# Tuning a minibinder against a YceI family protein

The surface that this binder covered on its target, a YceI family protein from Gammaproteobacteria, consisted of largely nonpolar strands and loops bordered by helices, with several charged side chains among them. The binder was an 87-residue miniprotein of three helices. All structures and binding outcomes described here were computed by a predictive model, and none was measured.

Target sequence: MKRNSLKTALIASSLLVISGVSQADWSLDNEQSQLNFVSVKKSAVAEIHTFKSVSGTLSDSGQVNVNIDLSSVDTKIPIRDERLLKVLSEAGAFPTAELTGQVDTAAVKALKAGESLTQDISMTLNLHGQTNTVAATVKVTALTNGNLQVATLQPVIINAADFALVAGVNELKKLAGLPSISAAVPVTAEFVFDAK

Starting binder sequence: SLEEDGERLQKMLELFAKIAKEPGANMFMLLIQMIWILSFLEDLEEEMKEEAEENGISGDDPEVKEAIKQVTDSVLDQLIEALKKAQ

Predicted starting complex, target first:
């Protein structure tokens, strides 16, 4: 529940129990942040996609949570975005993706503005109780006012080769001469975290 | 337009459901796969419209639209069938 008024005073006893957890020390700035992924078709045609709505937190203990509204996907082709949204909504899915990980904030907090460090982190993608882990090498840069920039130093490569659609497209290629689809999905991210 | 998508939408929903049953499936990978399918169909439609216009027929001509629908429906049917074989 988002706190923006005194309306929550009616549930004070329950909120006191729940709100006893530590608050995040940084929050993701959606307007200064971007997550991109790349699809490749016809062996050589790359398209860059993004999400318009991401949010997240980084705690003092180094816990990272990034939430992605997958329905905010921007493939740069509006009718395609409408078709994707229609399928998701009719399937009864309103998908959010949660990326979680752990960052060594002791080293990060020692940075002066303009300084950076590199960390290898393991990110976990959680969708409806199904999880996948992805290794990432990120550069963390201290900005002004205690803000942080976290960027993938190298693209993260998600390999989809084991999914049945890749096998199905390969069967169609054999039967109908259709082009292959690349199973490798490069992902880049640049997140700005605003100090609280 | 989404109104013109009738049978295409139904076939896309069937594909979505089959892909979602794969071990290790997640919504990000489902989204990527749906983008691949749609992007391929878009190219096919554009190629067919360009061919029609090279022959003096509007890409919006009802016969061109019907031909595009038949081809795209056939591709989706073949993808669905290929997934049944893989499962």
């Amino acid at each position: 529940m988002k706190r923006n008024s005194l309306k929550t005073a009616l549930i004070a006893s329950s909120l006191l129990v729940i709100s006893g957890v530590s608050q995040a020390d940084w929050s993701l700035d959606n307007e200064q942040s971007q997550l991109n992924f790349v699809s490749v078709k016809k062996s050589a045609v790359a398209e860059i996609h993004t999400f318009k709505s991401v949010s997240g937190t980084l705690s003092d203990s180094g816990q990272v949570n990034v939430n992605i509204d997958l329905s905010s996907v921007d493939t740069k082709i509006p009718i395609r975005d409408e078709r994707l949204l229609k399928v998701l909504s009719e399937a009864g899915a309103f998908p959010t993706a949660e990326l979680t990980g752990q960052v060594d904030t002791a080293a990060v907090k020692a940075l002066k503005a303009g300084e950076s460090l590199t960390q290898d982190i393991s990110m976990t993608l959680n969708l409806h109780g199904q999880t996948n882990t992805v290794a990432a090498t990120v550069k963390v840069t201290a900005l002004t006012n205690g803000n942080l920039q976290v960027a993938t130093l190298q693209p993260v490569i998600i390999n989809a080769a084991d999914f049945a659609l890749v096998a199905g497209v390969n069967e169609l290629k054999k039967l109908a001469g259709l082009p292959s689809i690349s199973a490798a999905v490069p992902v880049t991210a640049e997140f700005v975290f605003d100090a609280k | 337009s989404l109104e013109e998508d009738g049978e295409r939408l139904q076939k896309m929903l069937e594909l979505f459901a089959k892909i979602a049953k794969e071990p290790g499936a997640n919504m990000f990978m489902l989204l990527i796969q749906m983008i691949w399918i749609l992007s391929f169909l878009e190219d096919l439609e554009e190629e067919m419209k360009e061919e029609a216009e090279e022959n003096g027929i509007s890409g919006d001509d009802p016969e061109v639209k019907e031909a595009i629908k038949q081809v795209t429906d056939s591709v989706l049917d073949q993808l669905i069938e290929a997934l049944k074989k893989a499962q």

Each round altered the running best, which at first was the starting design.

1. Phe28Arg replaced a ring on binder helix 2 that lay against the target's Phe37, Phe51 and Ile158. The predicted verdict was that binding worsened greatly, and the starting design was kept. The variant could not be placed on the target with confidence, probably because burying a charge among nonpolar side chains strips it of water and offers nothing in return.

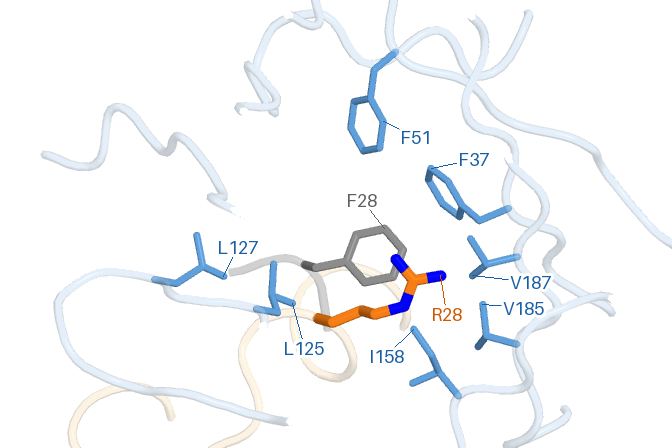
Phe28Arg laid onto the earlier pose near target Phe37, Phe51 and Ile158, with the old side chain gray, the new one orange and target residues blue. In every panel, a dashed line is a polar contact in that particular model; a bond that most other predictions lack is treated as absent in the text.

2. Leu9Tyr/Leu38Lys changed two binder leucines, the first touching the target's Lys86 and Val87, the second its Arg80, Arg83 and Leu84. Against the running best, predicted binding was far weaker, and the pair was dropped. No reliable pose emerged. A lysine beside two arginines may have been repelled, but its effect could not be separated from that of the bulkier tyrosine.

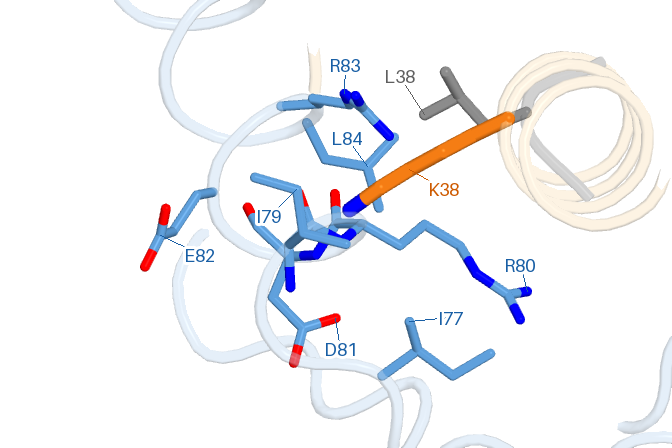
Leu38Lys laid onto the earlier pose, beside target Arg80, Arg83 and Leu84.

3. Phe28Glu put an acid in place of the ring that met the target's Phe37, Phe51 and Ile158. With this change in the binder, expected affinity fell steeply, and the running best stood. Again there was no dependable pose. Since both signs of charge had fared badly, the likely problem was placing any charge in this greasy pocket, along with losing the ring.

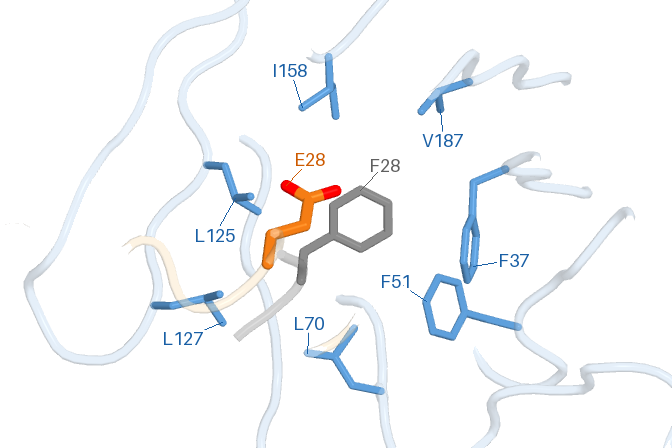
Phe28Glu laid onto the earlier pose, among target Phe37, Phe51 and Ile158.

4. Leu38Arg changed only the leucine that rested on the target's Arg80, Arg83 and Leu84. The computed consequence was much poorer binding, so the leucine stayed. The model found no convincing placement. Leucine can lie along the hydrocarbon stems of arginines, whereas a third arginine would plausibly crowd and repel them.

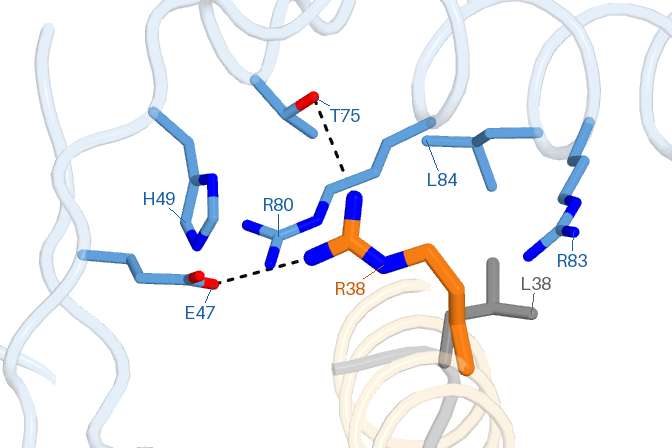
Leu38Arg with target Arg80, Arg83 and Leu84.

5. Leu13Val shortened a helix 1 side chain that touched the target's Val87, Glu90 and Ala91. The change appeared neutral in the prediction and was not kept. Valine still reached the first two of these but not Ala91, suggesting that leucine's extra length contributed little.

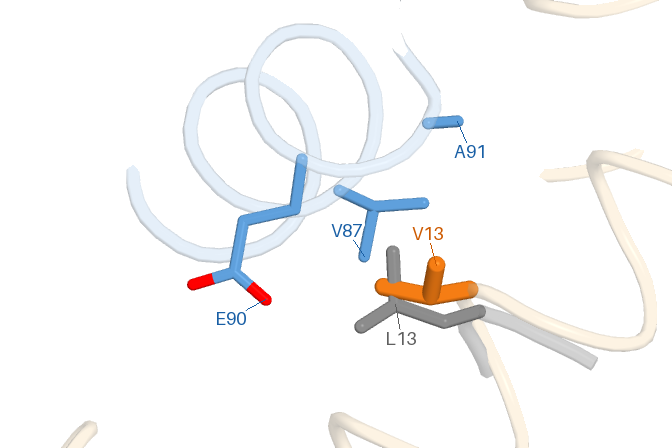
Leu13Val with target Val87, Glu90 and Ala91.

6. Gln33His/Leu79Met replaced a helix 2 glutamine next to the target's Phe163 and Leu165, and a helix 3 leucine next to its Val169 and Leu172. The variant was predicted to engage the target more strongly than the running best did, and took its place. Binder His33 touched target Leu165, Val169, Lys173 and Ile181, while binder Met79 touched target Leu172 and Leu178. Broader packing may explain the gain, though neither change could be credited alone.

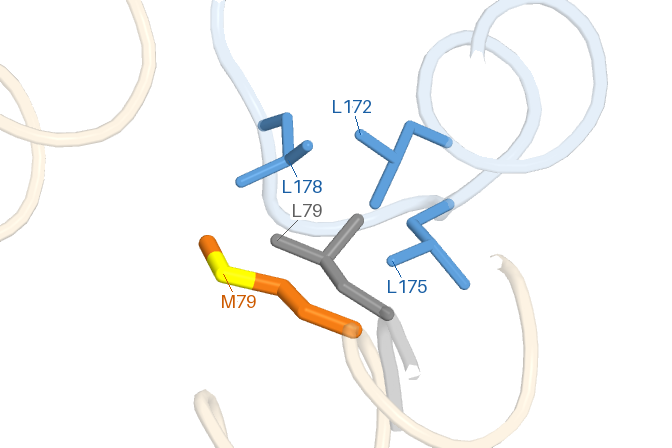
Leu79Met near target Leu172, Leu175 and Leu178, with the old binder laid onto the new pose.

7. Leu15Glu altered a helix 1 residue that had no consistent contact with the target. The modelled verdict was improved binding, and the change was carried forward. Binder Glu15 lay against target Glu171 and Leu172, and the pose shifted: helix 1 left target Val87 for the helix bearing Leu172, while helix 3 now lay by target Val87 and Ala91. Charge pairing cannot explain one glutamate settling beside another, so the benefit may have come from the overall repositioning.

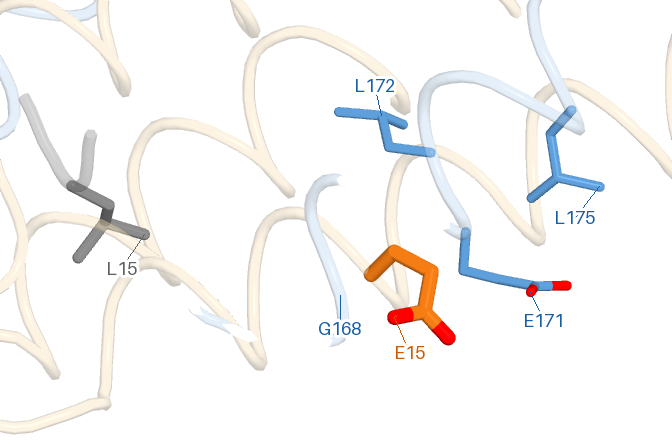
Leu15Glu near target Glu171, Leu172 and Leu175, with the old binder laid onto the new pose.

8. Arg8Tyr replaced a helix 1 arginine that only grazed the target's Leu175. Compared with the running best, predicted binding was equivalent, and arginine was retained. The tyrosine reached target Leu172 and Leu178, but binder Glu15 and His33 lost touch with that same Leu172. One set of contacts seems to have been traded for another.

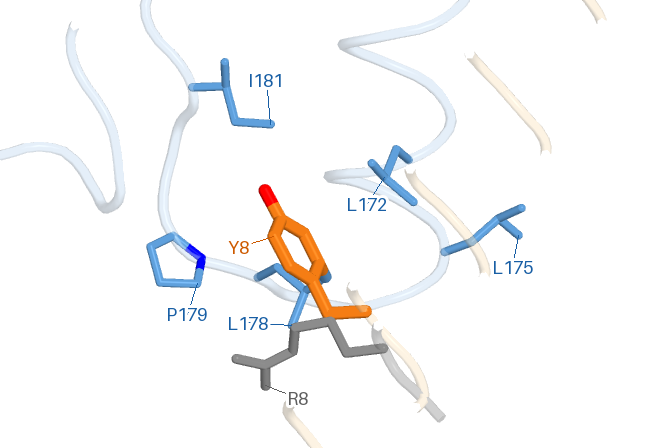
Arg8Tyr with target Leu172, Leu175 and Leu178.

9. Leu83Met changed a binder helix 3 residue that sat against the target's Ala91. When methionine went in, expected affinity held, and the running best was unchanged. The new side chain met target Val87 instead, while binder Leu76 lost its contact there. Exchanging similar nonpolar residues probably just redistributed the packing.

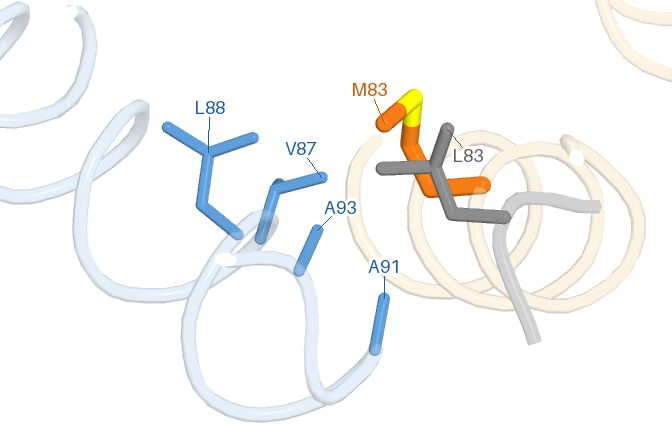
Leu83Met with target Val87, Leu88 and Ala91.

10. Ile80Lys replaced a helix 3 isoleucine that touched the target's Val87, Glu90 and Ala91. In the computed result, binding stayed about level, and the change was set aside. Lysine formed a salt bridge with target Glu90 and kept Ala91, but gave up Val87. The charge pair may only have repaid the lost packing, since salt bridges must compete with water.

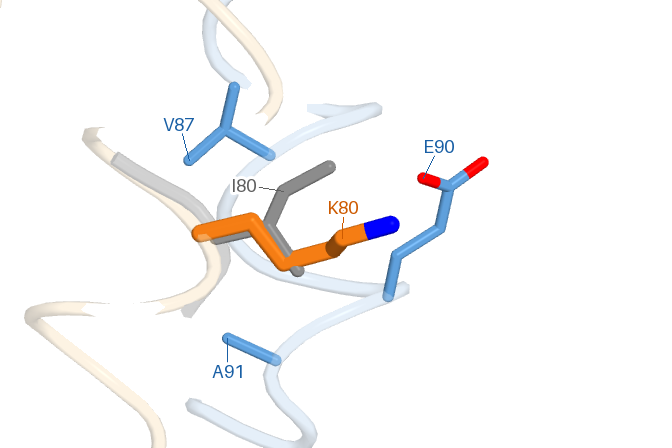
Ile80Lys with target Val87, Glu90 and Ala91.

11. Glu15Ile/Leu38Met replaced the binder glutamate beside target Glu171 and Leu172, and the binder leucine on target Arg80, Arg83 and Leu84. In the prediction, the pair appeared to compromise binding severely, and it was discarded. Methionine kept the same three neighbors, but isoleucine made no lasting contact. The pose moved, and binder Asp5 regained its original salt bridge with target Arg83. A nonpolar residue at binder position 15 may favor something like the earlier arrangement, although the methionine could also have contributed.

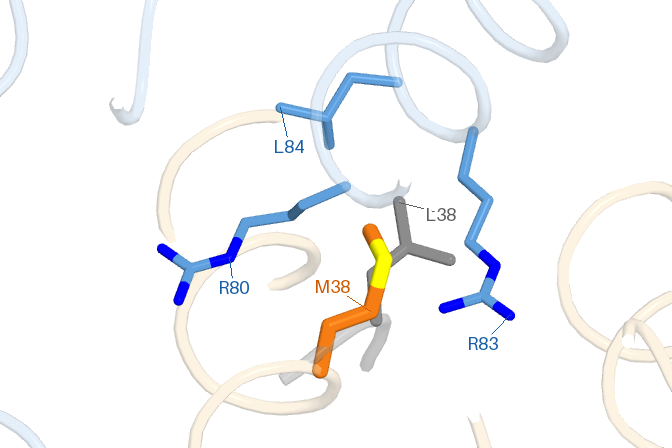
Leu38Met with target Arg80, Arg83 and Leu84.

12. Met12Phe/Met27Tyr exchanged two binder methionines for aromatics, the first lying on target Leu172 and Leu175, the second on target Pro95 and His128. The variant was modelled as engaging the target about as strongly as the running best did, and was not adopted. Tyrosine kept both partners, while phenylalanine left the two leucines for target Ala176. Taken together, the rings apparently fitted no better than the flexible chains.

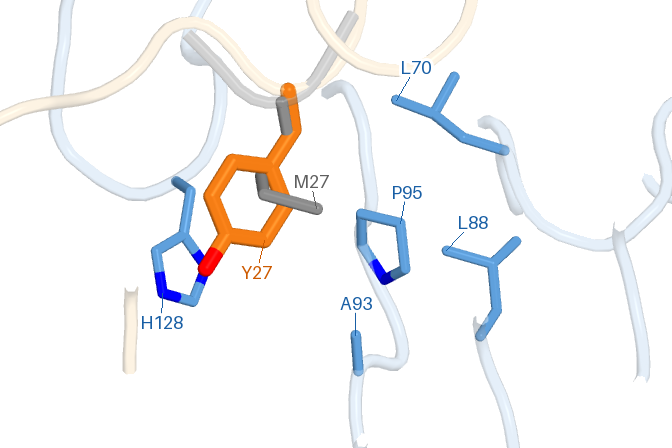
Met27Tyr with target Pro95 and His128.

13. Phe28Asn removed the ring that by now contacted the target's Phe37, Phe51, Leu70, Leu127, Ile158 and Val185. The predicted verdict was worsened binding, so phenylalanine remained. Of those partners, asparagine reached only Leu127. Even without a charge, a small polar residue probably left the pocket underfilled. The loss was milder than with arginine or glutamate, but those had been tried on a different running best.

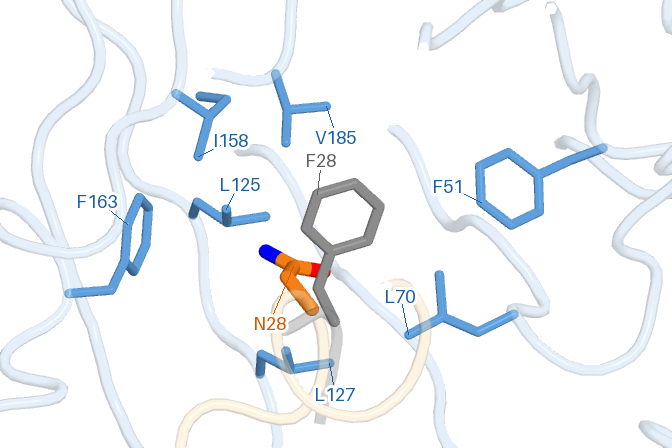
Phe28Asn with target Phe51, Leu70, Leu127 and Ile158.

14. Lys84Val changed a residue near the end of binder helix 3 that touched the target's Ala91. Set against the running best, computed binding was comparable, and lysine was kept. Valine touched the same alanine, which suggests that this contact needed neither charge nor length.

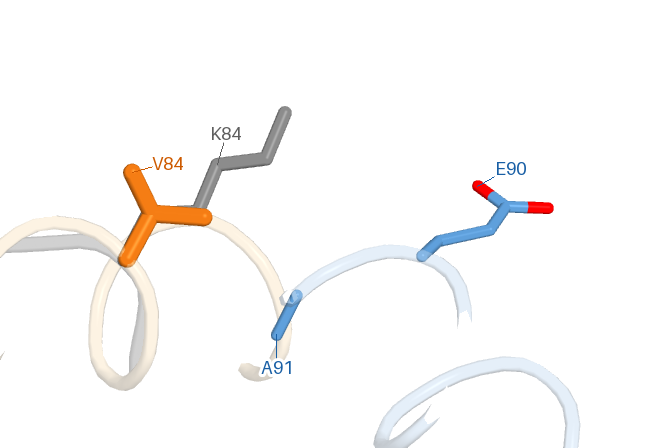
Lys84Val with target Glu90 and Ala91.

15. His33Leu revisited a helix 2 position whose histidine, in the current pose, leaned on the target's Leu172. With leucine in the binder, predicted affinity rose, and this became the running best. Leucine contacted both Val169 and Leu172 of the target. Nearby, binder Trp36 gained a contact with target Ser182 and lost a hydrogen bond to the backbone of target Val40. An aliphatic side chain likely matched this nonpolar helix face better than the polar ring had.

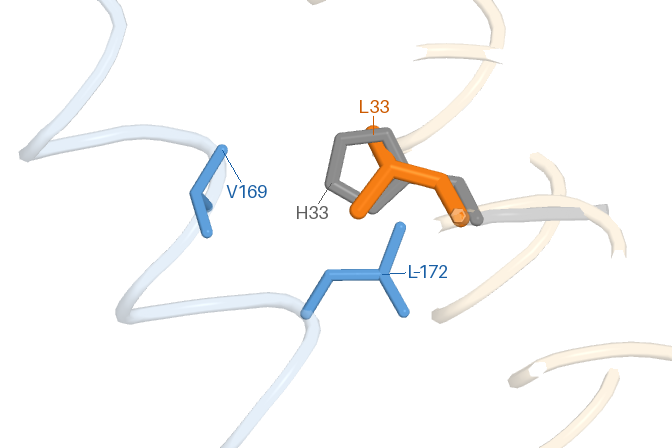
His33Leu with target Val169 and Leu172.

16. Asn26Ile altered the binder loop just before helix 2, where asparagine touched the target's Leu127 and Phe163. The modelled consequence was poorer binding, and the change was dropped. Isoleucine kept both contacts and added target Gln130, but binder Met12 and Ile19 lost target Leu172, and binder Met34 lost target Leu88. Asparagine often caps the start of a helix, so a branched replacement may have disturbed how the helices were seated.

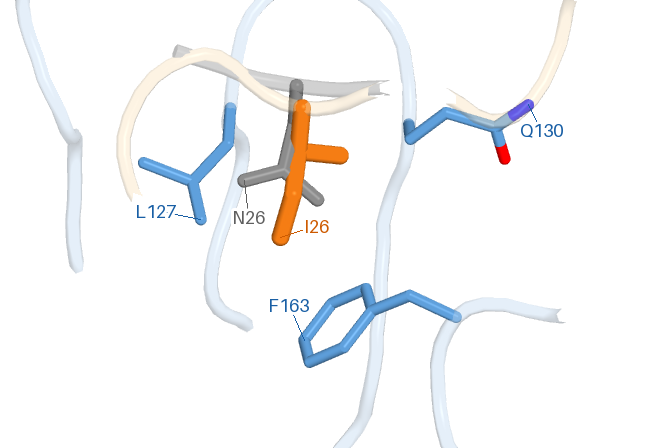
Asn26Ile with target Leu127, Gln130 and Phe163.

17. Leu31Asp/Leu38Arg put charges in place of two helix 2 leucines, one against the target's Phe51, Val73 and Leu84, the other against its Arg80, Arg83 and Leu84. By the prediction, the pair appeared to damage binding greatly, and the running best stood. No trustworthy pose was obtained. Burying an aspartate was probably costly, but Leu38Arg alone had caused a large predicted loss in round 4, so the aspartate's share remained unknown.

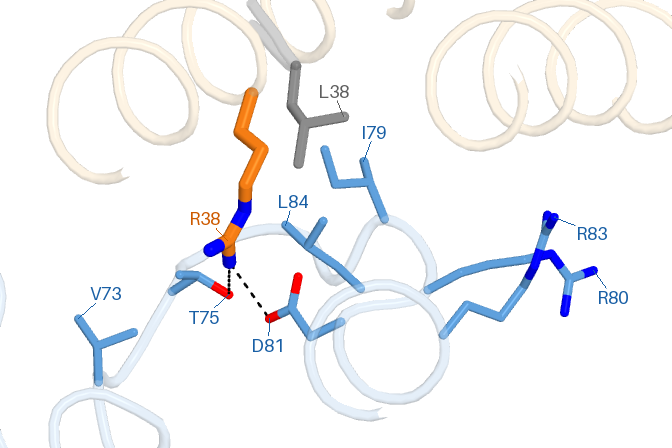
Leu38Arg with target Val73, Arg80, Arg83 and Leu84.

The overall best was the design from round 15. It carried Leu15Glu/Gln33Leu/Leu79Met relative to the starting design and was predicted to bind far better, with a confidently modelled interface.

Final binder sequence: SLEEDGERLQKMLEEFAKIAKEPGANMFMLLILMIWILSFLEDLEEEMKEEAEENGISGDDPEVKEAIKQVTDSVLDQMIEALKKAQ

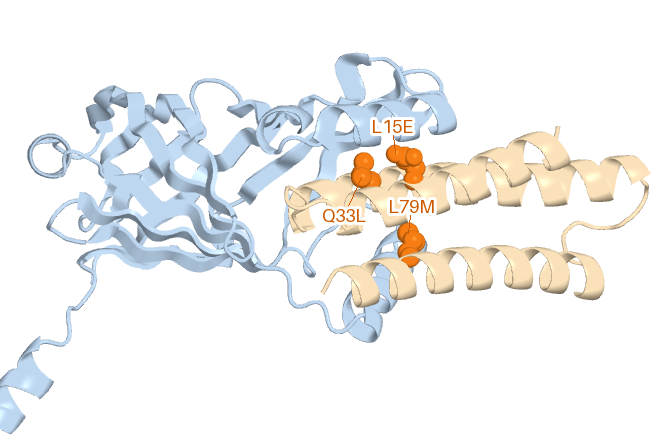
The whole final complex, with the target pale blue, the binder pale orange and the side chains that differ from the start shown as orange spheres.

For this target, the predictions favored a binder built around a nonpolar helix 2. Binder position 28 did best with phenylalanine, filling the pocket around target Phe37, Phe51 and Ile158. Leucine was favored at binder position 33, against target Val169 and Leu172, and at position 38, along target Arg80, Arg83 and Leu84. The binder's Met29, Leu31, Ile32, Ile35 and Trp36 completed this core, and its Glu42 and Glu45 paired with the two target arginines, though none of these was tested alone.

On the flanks, the predictions favored glutamate at binder position 15, with helix 1 lying along target Leu172, and asparagine over isoleucine at loop position 26. The changes tried at binder positions 8, 12, 13, 27, 80, 83 and 84 made little difference. The predictions argued against charged or small polar residues at position 28 and against positive charge at position 38. They also cautioned against counting a new contact as a gain before checking what the rest of the interface had lost.